Shaping a nanobody against the peptide chaperone PqqD

The site on PqqD, a pyrroloquinoline quinone biosynthesis peptide chaperone from Actinomycetes, posed a problem of mixed chemistry. Valines and a leucine lay on its strands, with charges of both signs nearby. Covering greasy side chains pays, but stripping water from a polar group costs energy unless it finds a new partner.

Target sequence: MDITDPTARPRLAPHVRMVFNAARGEHALLSPETVWVINATGAAIVELCDSQRTIAEIGAELRGRYDQVADGDVQRFVADLVTKHGMEVDHG

Starting nanobody: QVQLQESGGGLVQAGGSLRLSCAASGITLSEDFAAWYRQTPGKQRERIAIILNDGETEYVDSVKGRFTISRDDAKNTMYLQMNSLIPEDTAVYYCNLLVLEGGRADEFWGRGTQVTVSS

In silico complex, binder last:
Amino acid sequence: MDITDPTARPRLAPHVRMVFNAARGEHALLSPETVWVINATGAAIVELCDSQRTIAEIGAELRGRYDQVADGDVQRFVADLVTKHGMEVDHG
Amino acid sequence: QVQLQESGGGLVQAGGSLRLSCAASGITLSEDFAAWYRQTPGKQRERIAIILNDGETEYVDSVKGRFTISRDDAKNTMYLQMNSLIPEDTAVYYCNLLVLEGGRADEFWGRGTQVTVSS
Repeated sequence: MDITDPTARPRLAPHVRMVFNAARGEHALLSPETVWVINATGAAIVELCDSQRTIAEIGAELRGRYDQVADGDVQRFVADLVTKHGMEVDHG
Repeated sequence: QVQLQESGGGLVQAGGSLRLSCAASGITLSEDFAAWYRQTPGKQRERIAIILNDGETEYVDSVKGRFTISRDDAKNTMYLQMNSLIPEDTAVYYCNLLVLEGGRADEFWGRGTQVTVSS
């Protein structure tokens, strides 16, 4: 399944925004209908989802900053959120 | 024990206004996300307004410009100011607190208050 290949350029779906609860130290994606709790790695991925970077570029940038980001973590995260309608991708 | 208690519902003519209140005990509203939902019989509850812990707000399109959510931290109370009411706003209104902790989203609910808008 290549719905989120490494050359796709992800962004949050319309009306989805990332929020941070400083009192609790938790990130979440908020839509009109639901909330998804995400961890620090997920938050870092979302910050780079600007419609300009490919999945491959996001992965490379995170691995340059954080040794613990495995190959494919970004692709799996984006694919999961596309399936849940939390993200969209451009293929060119 | 966490308790959320709504008040301020009632019967109002179309075009009128109401202000709903949600008083909280056993939990601090300003540390989490607070919201108003509404429900008509036979339908699912829908979130119509939310206020985040930093004070930012969001609304569904059907109430934007007519409803305003706010919070009084000293009274640990959330409000919904409802203006320009229409019969379609008739519903039971619930306050909700969404607590994001430990990688989970836990919800607390009030018992609801009826709003009836007559033409």

Numbering runs sequentially along each chain, not by an antibody scheme. Every structure and binding outcome here was computed, not measured. The starting nanobody, the first lead, could not be placed on the target with confidence.

The first mutant put tyrosine in place of Asp32 and tryptophan in place of Phe33 in the binder's CDR1 loop, aspartate in place of Glu58 in CDR2, and isoleucine in place of Val99 in CDR3. It lost to the lead on predicted affinity. Neither had a reliable pose, so contacts offered no explanation.

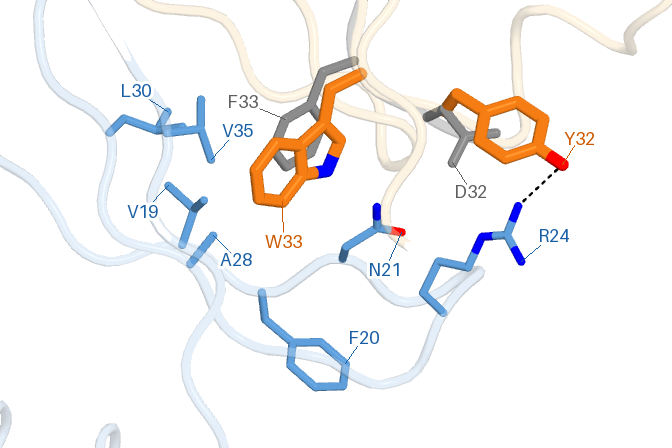
Tryptophan for Phe33 and tyrosine for Asp32 near target Val19, Asn21 and Arg24, with old side chains gray, new ones orange and target residues blue. The close-ups each come from a single predicted structure, whose polar contacts are dashed; a bond that most other predictions lack is treated as absent in the text.

With aspartate in place of Asn53 in CDR2, the binder was predicted to gain affinity, and this became the current lead. A credible pose emerged, in which Asp53 rested against target Asn21 and hydrogen-bonded to the backbone of Ala22. A carboxylate accepts hydrogen bonds more strongly than an amide does, which may have anchored the binder to this target loop.

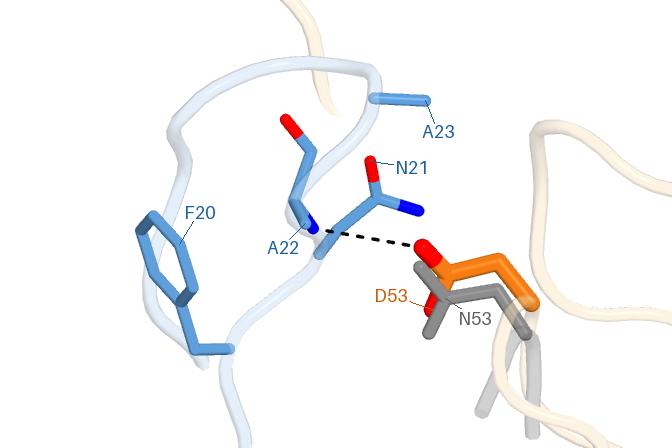
Aspartate for Asn53, with target Asn21, Ala22 and Ala23.

Lysine in place of Gly102 in CDR3 had no net effect on modelled binding and was not kept. The hydrogen bond to target Glu26 came from the binder's backbone and survived the new side chain. Lysine added no salt bridge, and binder Ile50 lost contact with target Leu30.

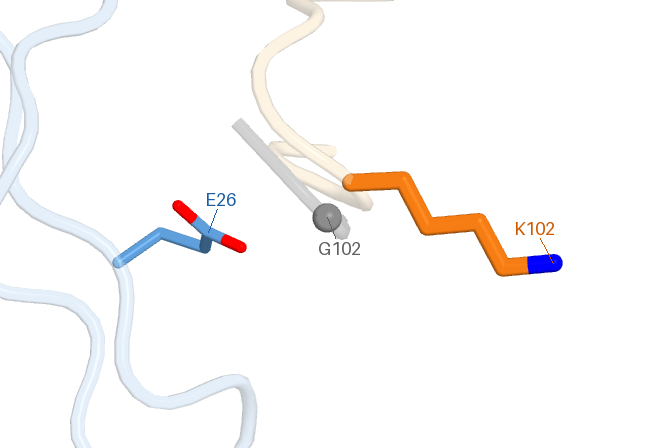
Lysine for Gly102, with target Glu26.

Alanine in place of Asp53 was a computed regression from the current lead. The pose became uncertain again. A methyl group cannot hydrogen-bond to target Ala22 and offers Asn21 less surface, which supported the idea of an aspartate anchor.

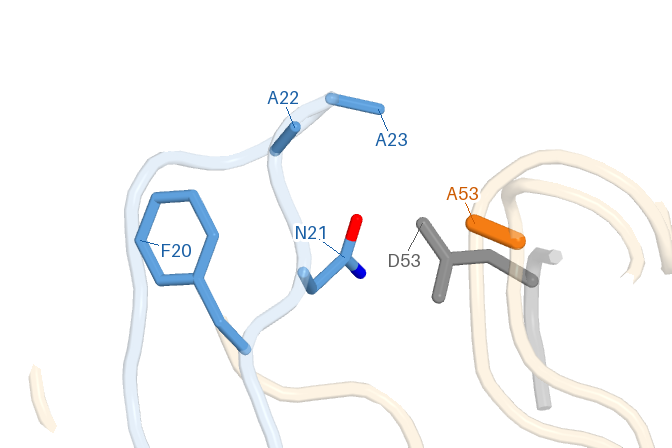
Alanine for Asp53, with target Asn21 and Ala22.

The mutant with methionine in place of Glu56 in CDR2 tied on predicted affinity, leaving the lead unchanged. A salt bridge to target Arg17 gave way to a glancing contact. That bridge seemed dispensable, perhaps because binder Glu58 could also pair with the arginine.

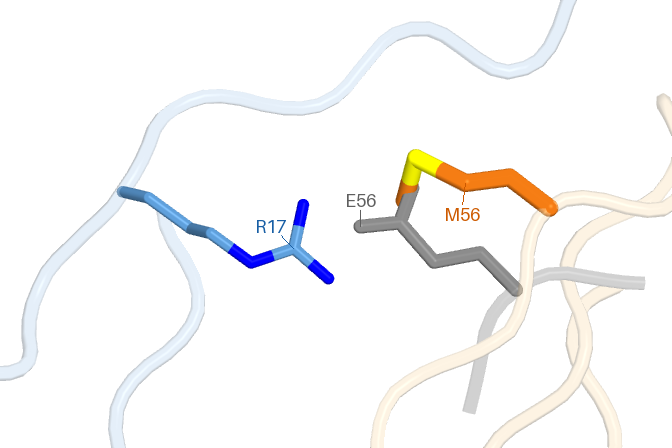
Methionine for Glu56, with target Arg17.

Given isoleucine in place of Gly103 in CDR3, the binder was expected to lose affinity. The glycine's backbone had hydrogen-bonded to target Glu26, whereas the mutant had no dependable pose. Glycine permits backbone angles that a branched residue resists, so the loop may have lost a useful shape.

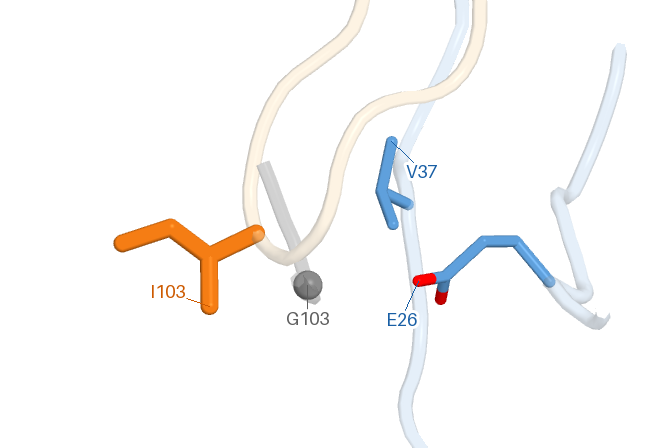
Isoleucine for Gly103, with target Glu26 and Val37.

Leucine in place of Ala105, also in CDR3, enhanced predicted binding and was carried forward. Alanine had only grazed target Val37. Leucine packed against Val35, and binder Leu100 now reached Val37, suggesting that the larger side chain helped cover this nonpolar stretch of strand.

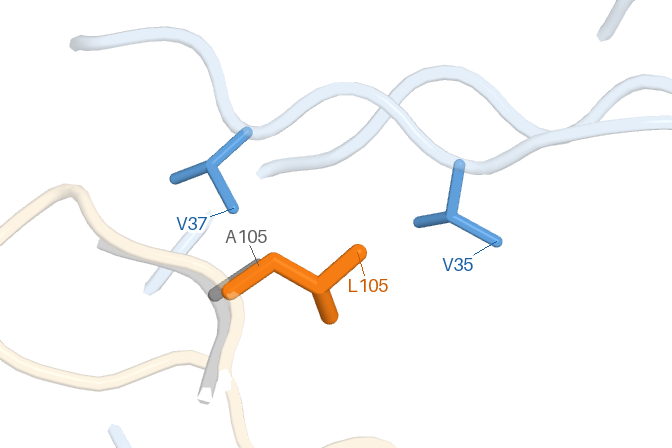
Leucine for Ala105, with target Val35 and Val37.

Tyrosine in place of Phe33 was a step back from the current lead in the calculation. The ring kept its contacts with target Val19 and Asn21 and added Val35, while binder Leu105 picked up Val37. Contacts alone did not explain the loss, though a hydroxyl near a valine may have been costly to bury.

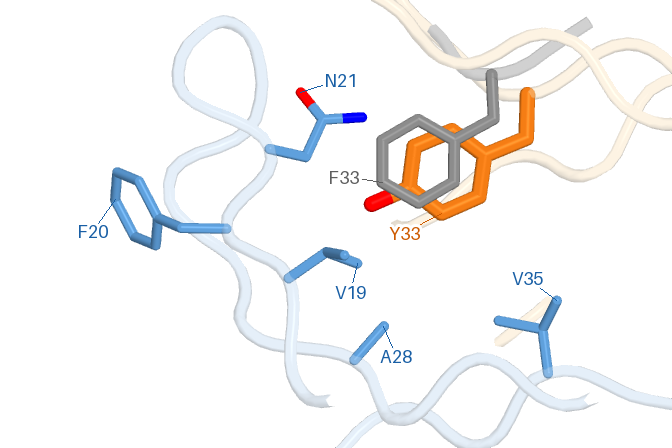
Tyrosine for Phe33, with target Val19, Asn21 and Val35.

The next mutant combined tyrosine in place of Asp32, glutamine in place of Asp53, aspartate in place of Glu58 and valine in place of Leu100. It lost heavily on predicted affinity and had no trustworthy pose. In the lead, Asp32 and Glu58 formed salt bridges with target Arg24 and Arg17, respectively. Asp53 held the backbone of Ala22 and Ala23, and Leu100 lay against Glu26, Ala28 and Val37. With so much disturbed, no single substitution could be blamed.

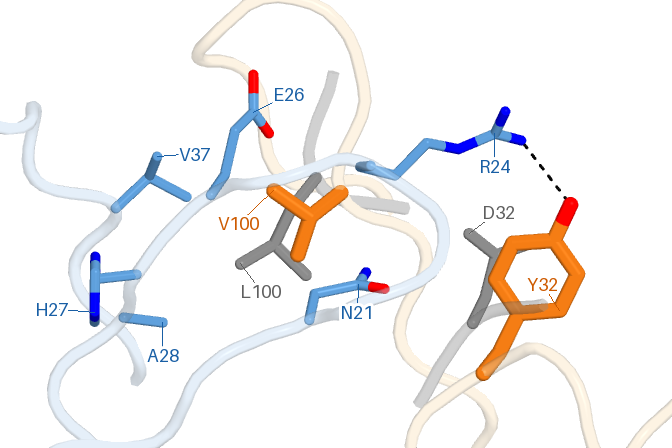
Valine for Leu100 and tyrosine for Asp32, with target Arg24, Glu26, Ala28 and Val37.

With glutamate in place of Asp32, tryptophan in place of Leu52, isoleucine in place of Leu100 and arginine in place of Gly102, the binder was predicted to lose a great deal of affinity. The original residues had engaged target Arg24, Val19, the Val37 patch and Glu26, in that order, but the mutant could not be placed reliably. Tryptophan might have crowded Val19, although its effect was not isolated.

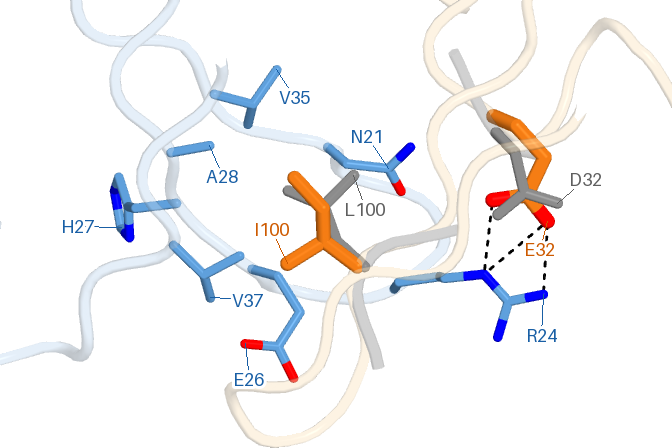
Isoleucine for Leu100 and glutamate for Asp32, with target Arg24, Glu26 and Val37.

Phenylalanine in place of Leu52 in CDR2 severely impaired modelled binding. The ring kept leucine's contact with target Val19 and reached Leu30, while the binder's framework Arg47 met Pro32 and its Glu58 packed against Arg17. However, binder Glu31 left Ala23, Glu56 lost its bridge to Arg17, and Leu100 left Val37. Such scattered changes suggested that the extra bulk had shifted the whole binder.

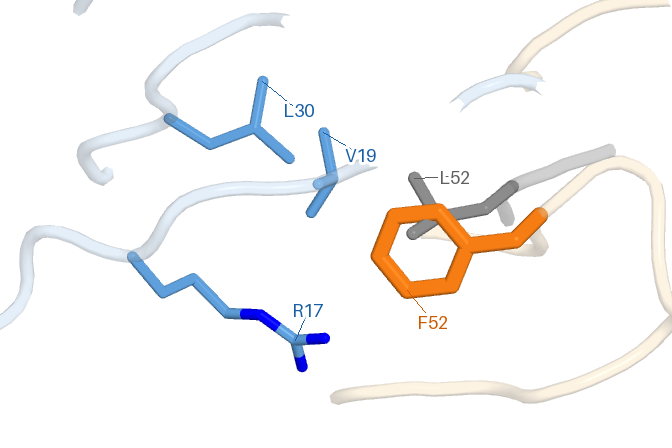
Phenylalanine for Leu52, with target Arg17, Val19 and Leu30.

Leucine in place of Asp53 was a large computed regression, with no convincing pose. Leucine branches like aspartate, but its side chain cannot hydrogen-bond to the backbone of target Ala22 and Ala23. Shape alone apparently did not satisfy that loop.

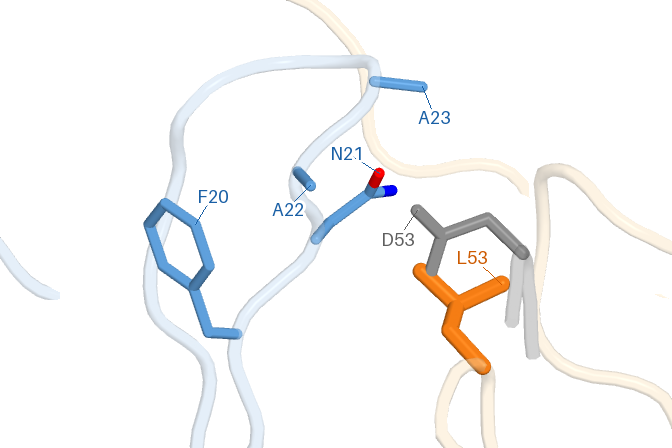
Leucine for Asp53, with target Asn21, Ala22 and Ala23.

The mutant with methionine in place of Leu98 in CDR3 won on predicted affinity and became the current lead. Leucine had only brushed target Val35, whereas methionine settled against it. The longer, unbranched side chain probably closed a small gap.

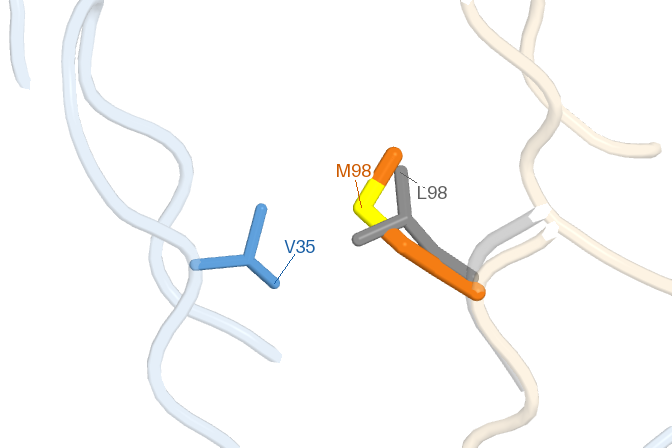
Methionine for Leu98, with target Val35.

With asparagine in place of Phe33, the binder was expected to lose much of its affinity. The ring that had covered target Val19 and Asn21 was gone, and the pose became uncertain. Together with the tyrosine result, this suggested a need for a broad, wholly nonpolar side chain.

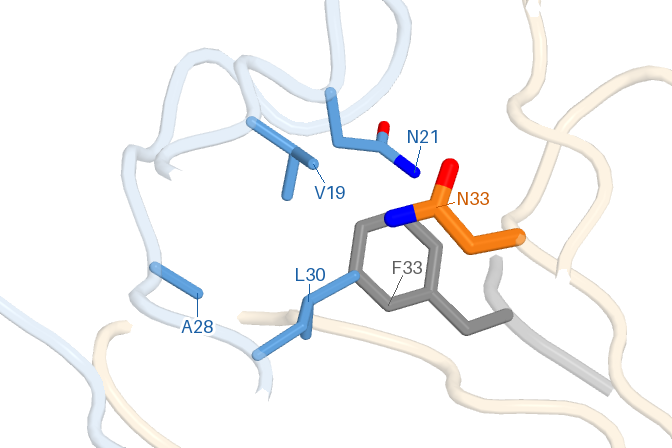
Asparagine for Phe33, with target Val19 and Asn21.

Isoleucine in place of Leu100, this time alone, impaired predicted binding. Both isomers packed against target Glu26 and Val37, so the contacts did not account for the difference. Branching nearer the backbone may have suited the loop less well.

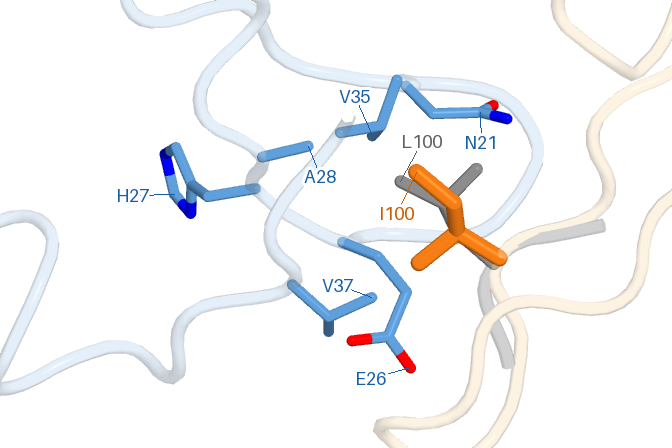
Isoleucine for Leu100, with target Glu26 and Val37.

Another mutant carried isoleucine in place of Thr28, glutamate in place of Asp32, arginine in place of Glu101 and lysine in place of Gly102. It was a computed improvement and became the current lead. Binder position 28 made no steady contact before or after, and Glu32 preserved the salt bridge to target Arg24. Arg101 replaced another bridge to Arg24 with a close approach of like charges, and the binder's backbone hydrogen bonds from positions 102 and 103 to Glu26 disappeared. Meanwhile, binder Val99 gained packing on target Arg24, Leu100 on Ala28, and Leu105 on Val37. Better CDR3 packing may have outweighed the polar losses, but no one substitution could be credited.

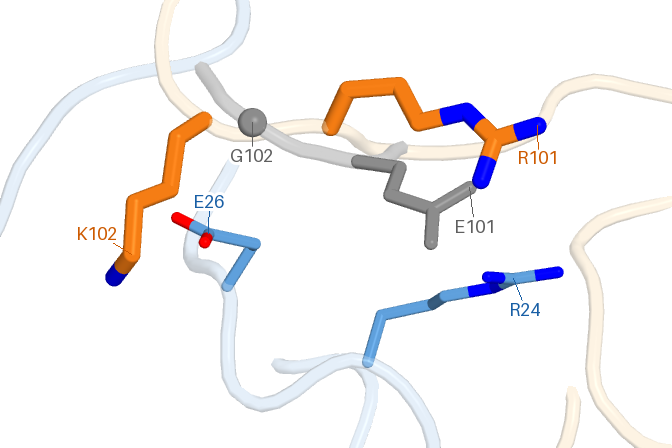
Arginine for Glu101 and lysine for Gly102, with target Arg24 and Glu26.

Glutamine in place of Arg101 tied on predicted affinity and was not kept. It removed the positive charge beside target Arg24 and made only light contact with Arg24, Glu26 and Val37. The apparent repulsion had perhaps cost little, since water can screen charges.

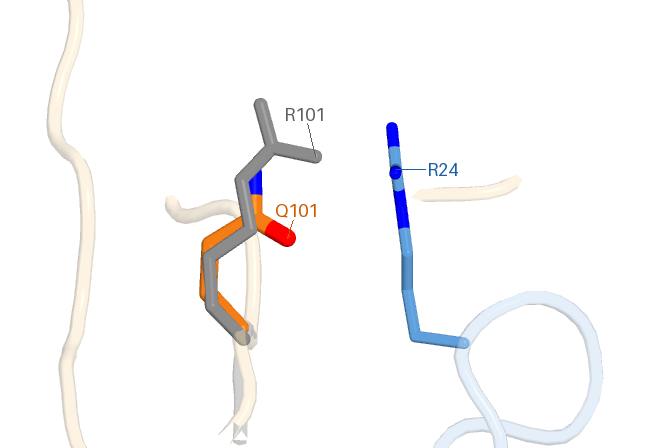
Glutamine for Arg101, with target Arg24.

The best design therefore carried Ile28, Glu32, Asp53, Met98, Arg101, Lys102 and Leu105. Its predicted binding was far better than that of the start, and its interface was modelled with confidence.

Final nanobody: QVQLQESGGGLVQAGGSLRLSCAASGIILSEEFAAWYRQTPGKQRERIAIILDDGETEYVDSVKGRFTISRDDAKNTMYLQMNSLIPEDTAVYYCNLMVLRKGRLDEFWGRGTQVTVSS

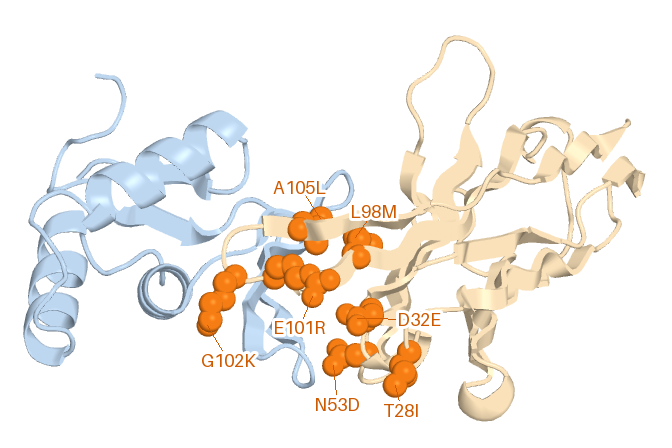
The final complex, with the target pale blue, the binder pale orange and side chains that differ from the start as orange spheres.

The predictions favored a polar anchor beside closely fitted nonpolar packing. Binder Asp53 supplied the anchor at target Asn21 and Ala22, where asparagine, alanine and leucine all did worse. Phe33 and Leu52 covered target Val19, while Met98, Leu100 and Leu105 covered the patch around Val35 and Val37. Acidic residues at binder positions 32, 56 and 58 met target Arg24 and Arg17, although the charge at 56 seemed optional, as did that at 101. The changes to avoid were polar groups at binder position 33, an aromatic ring at 52, and isoleucine at 100 or in place of Gly103. Added contacts alone did not guarantee better predicted binding; side chains apparently had to fit without displacing their neighbors.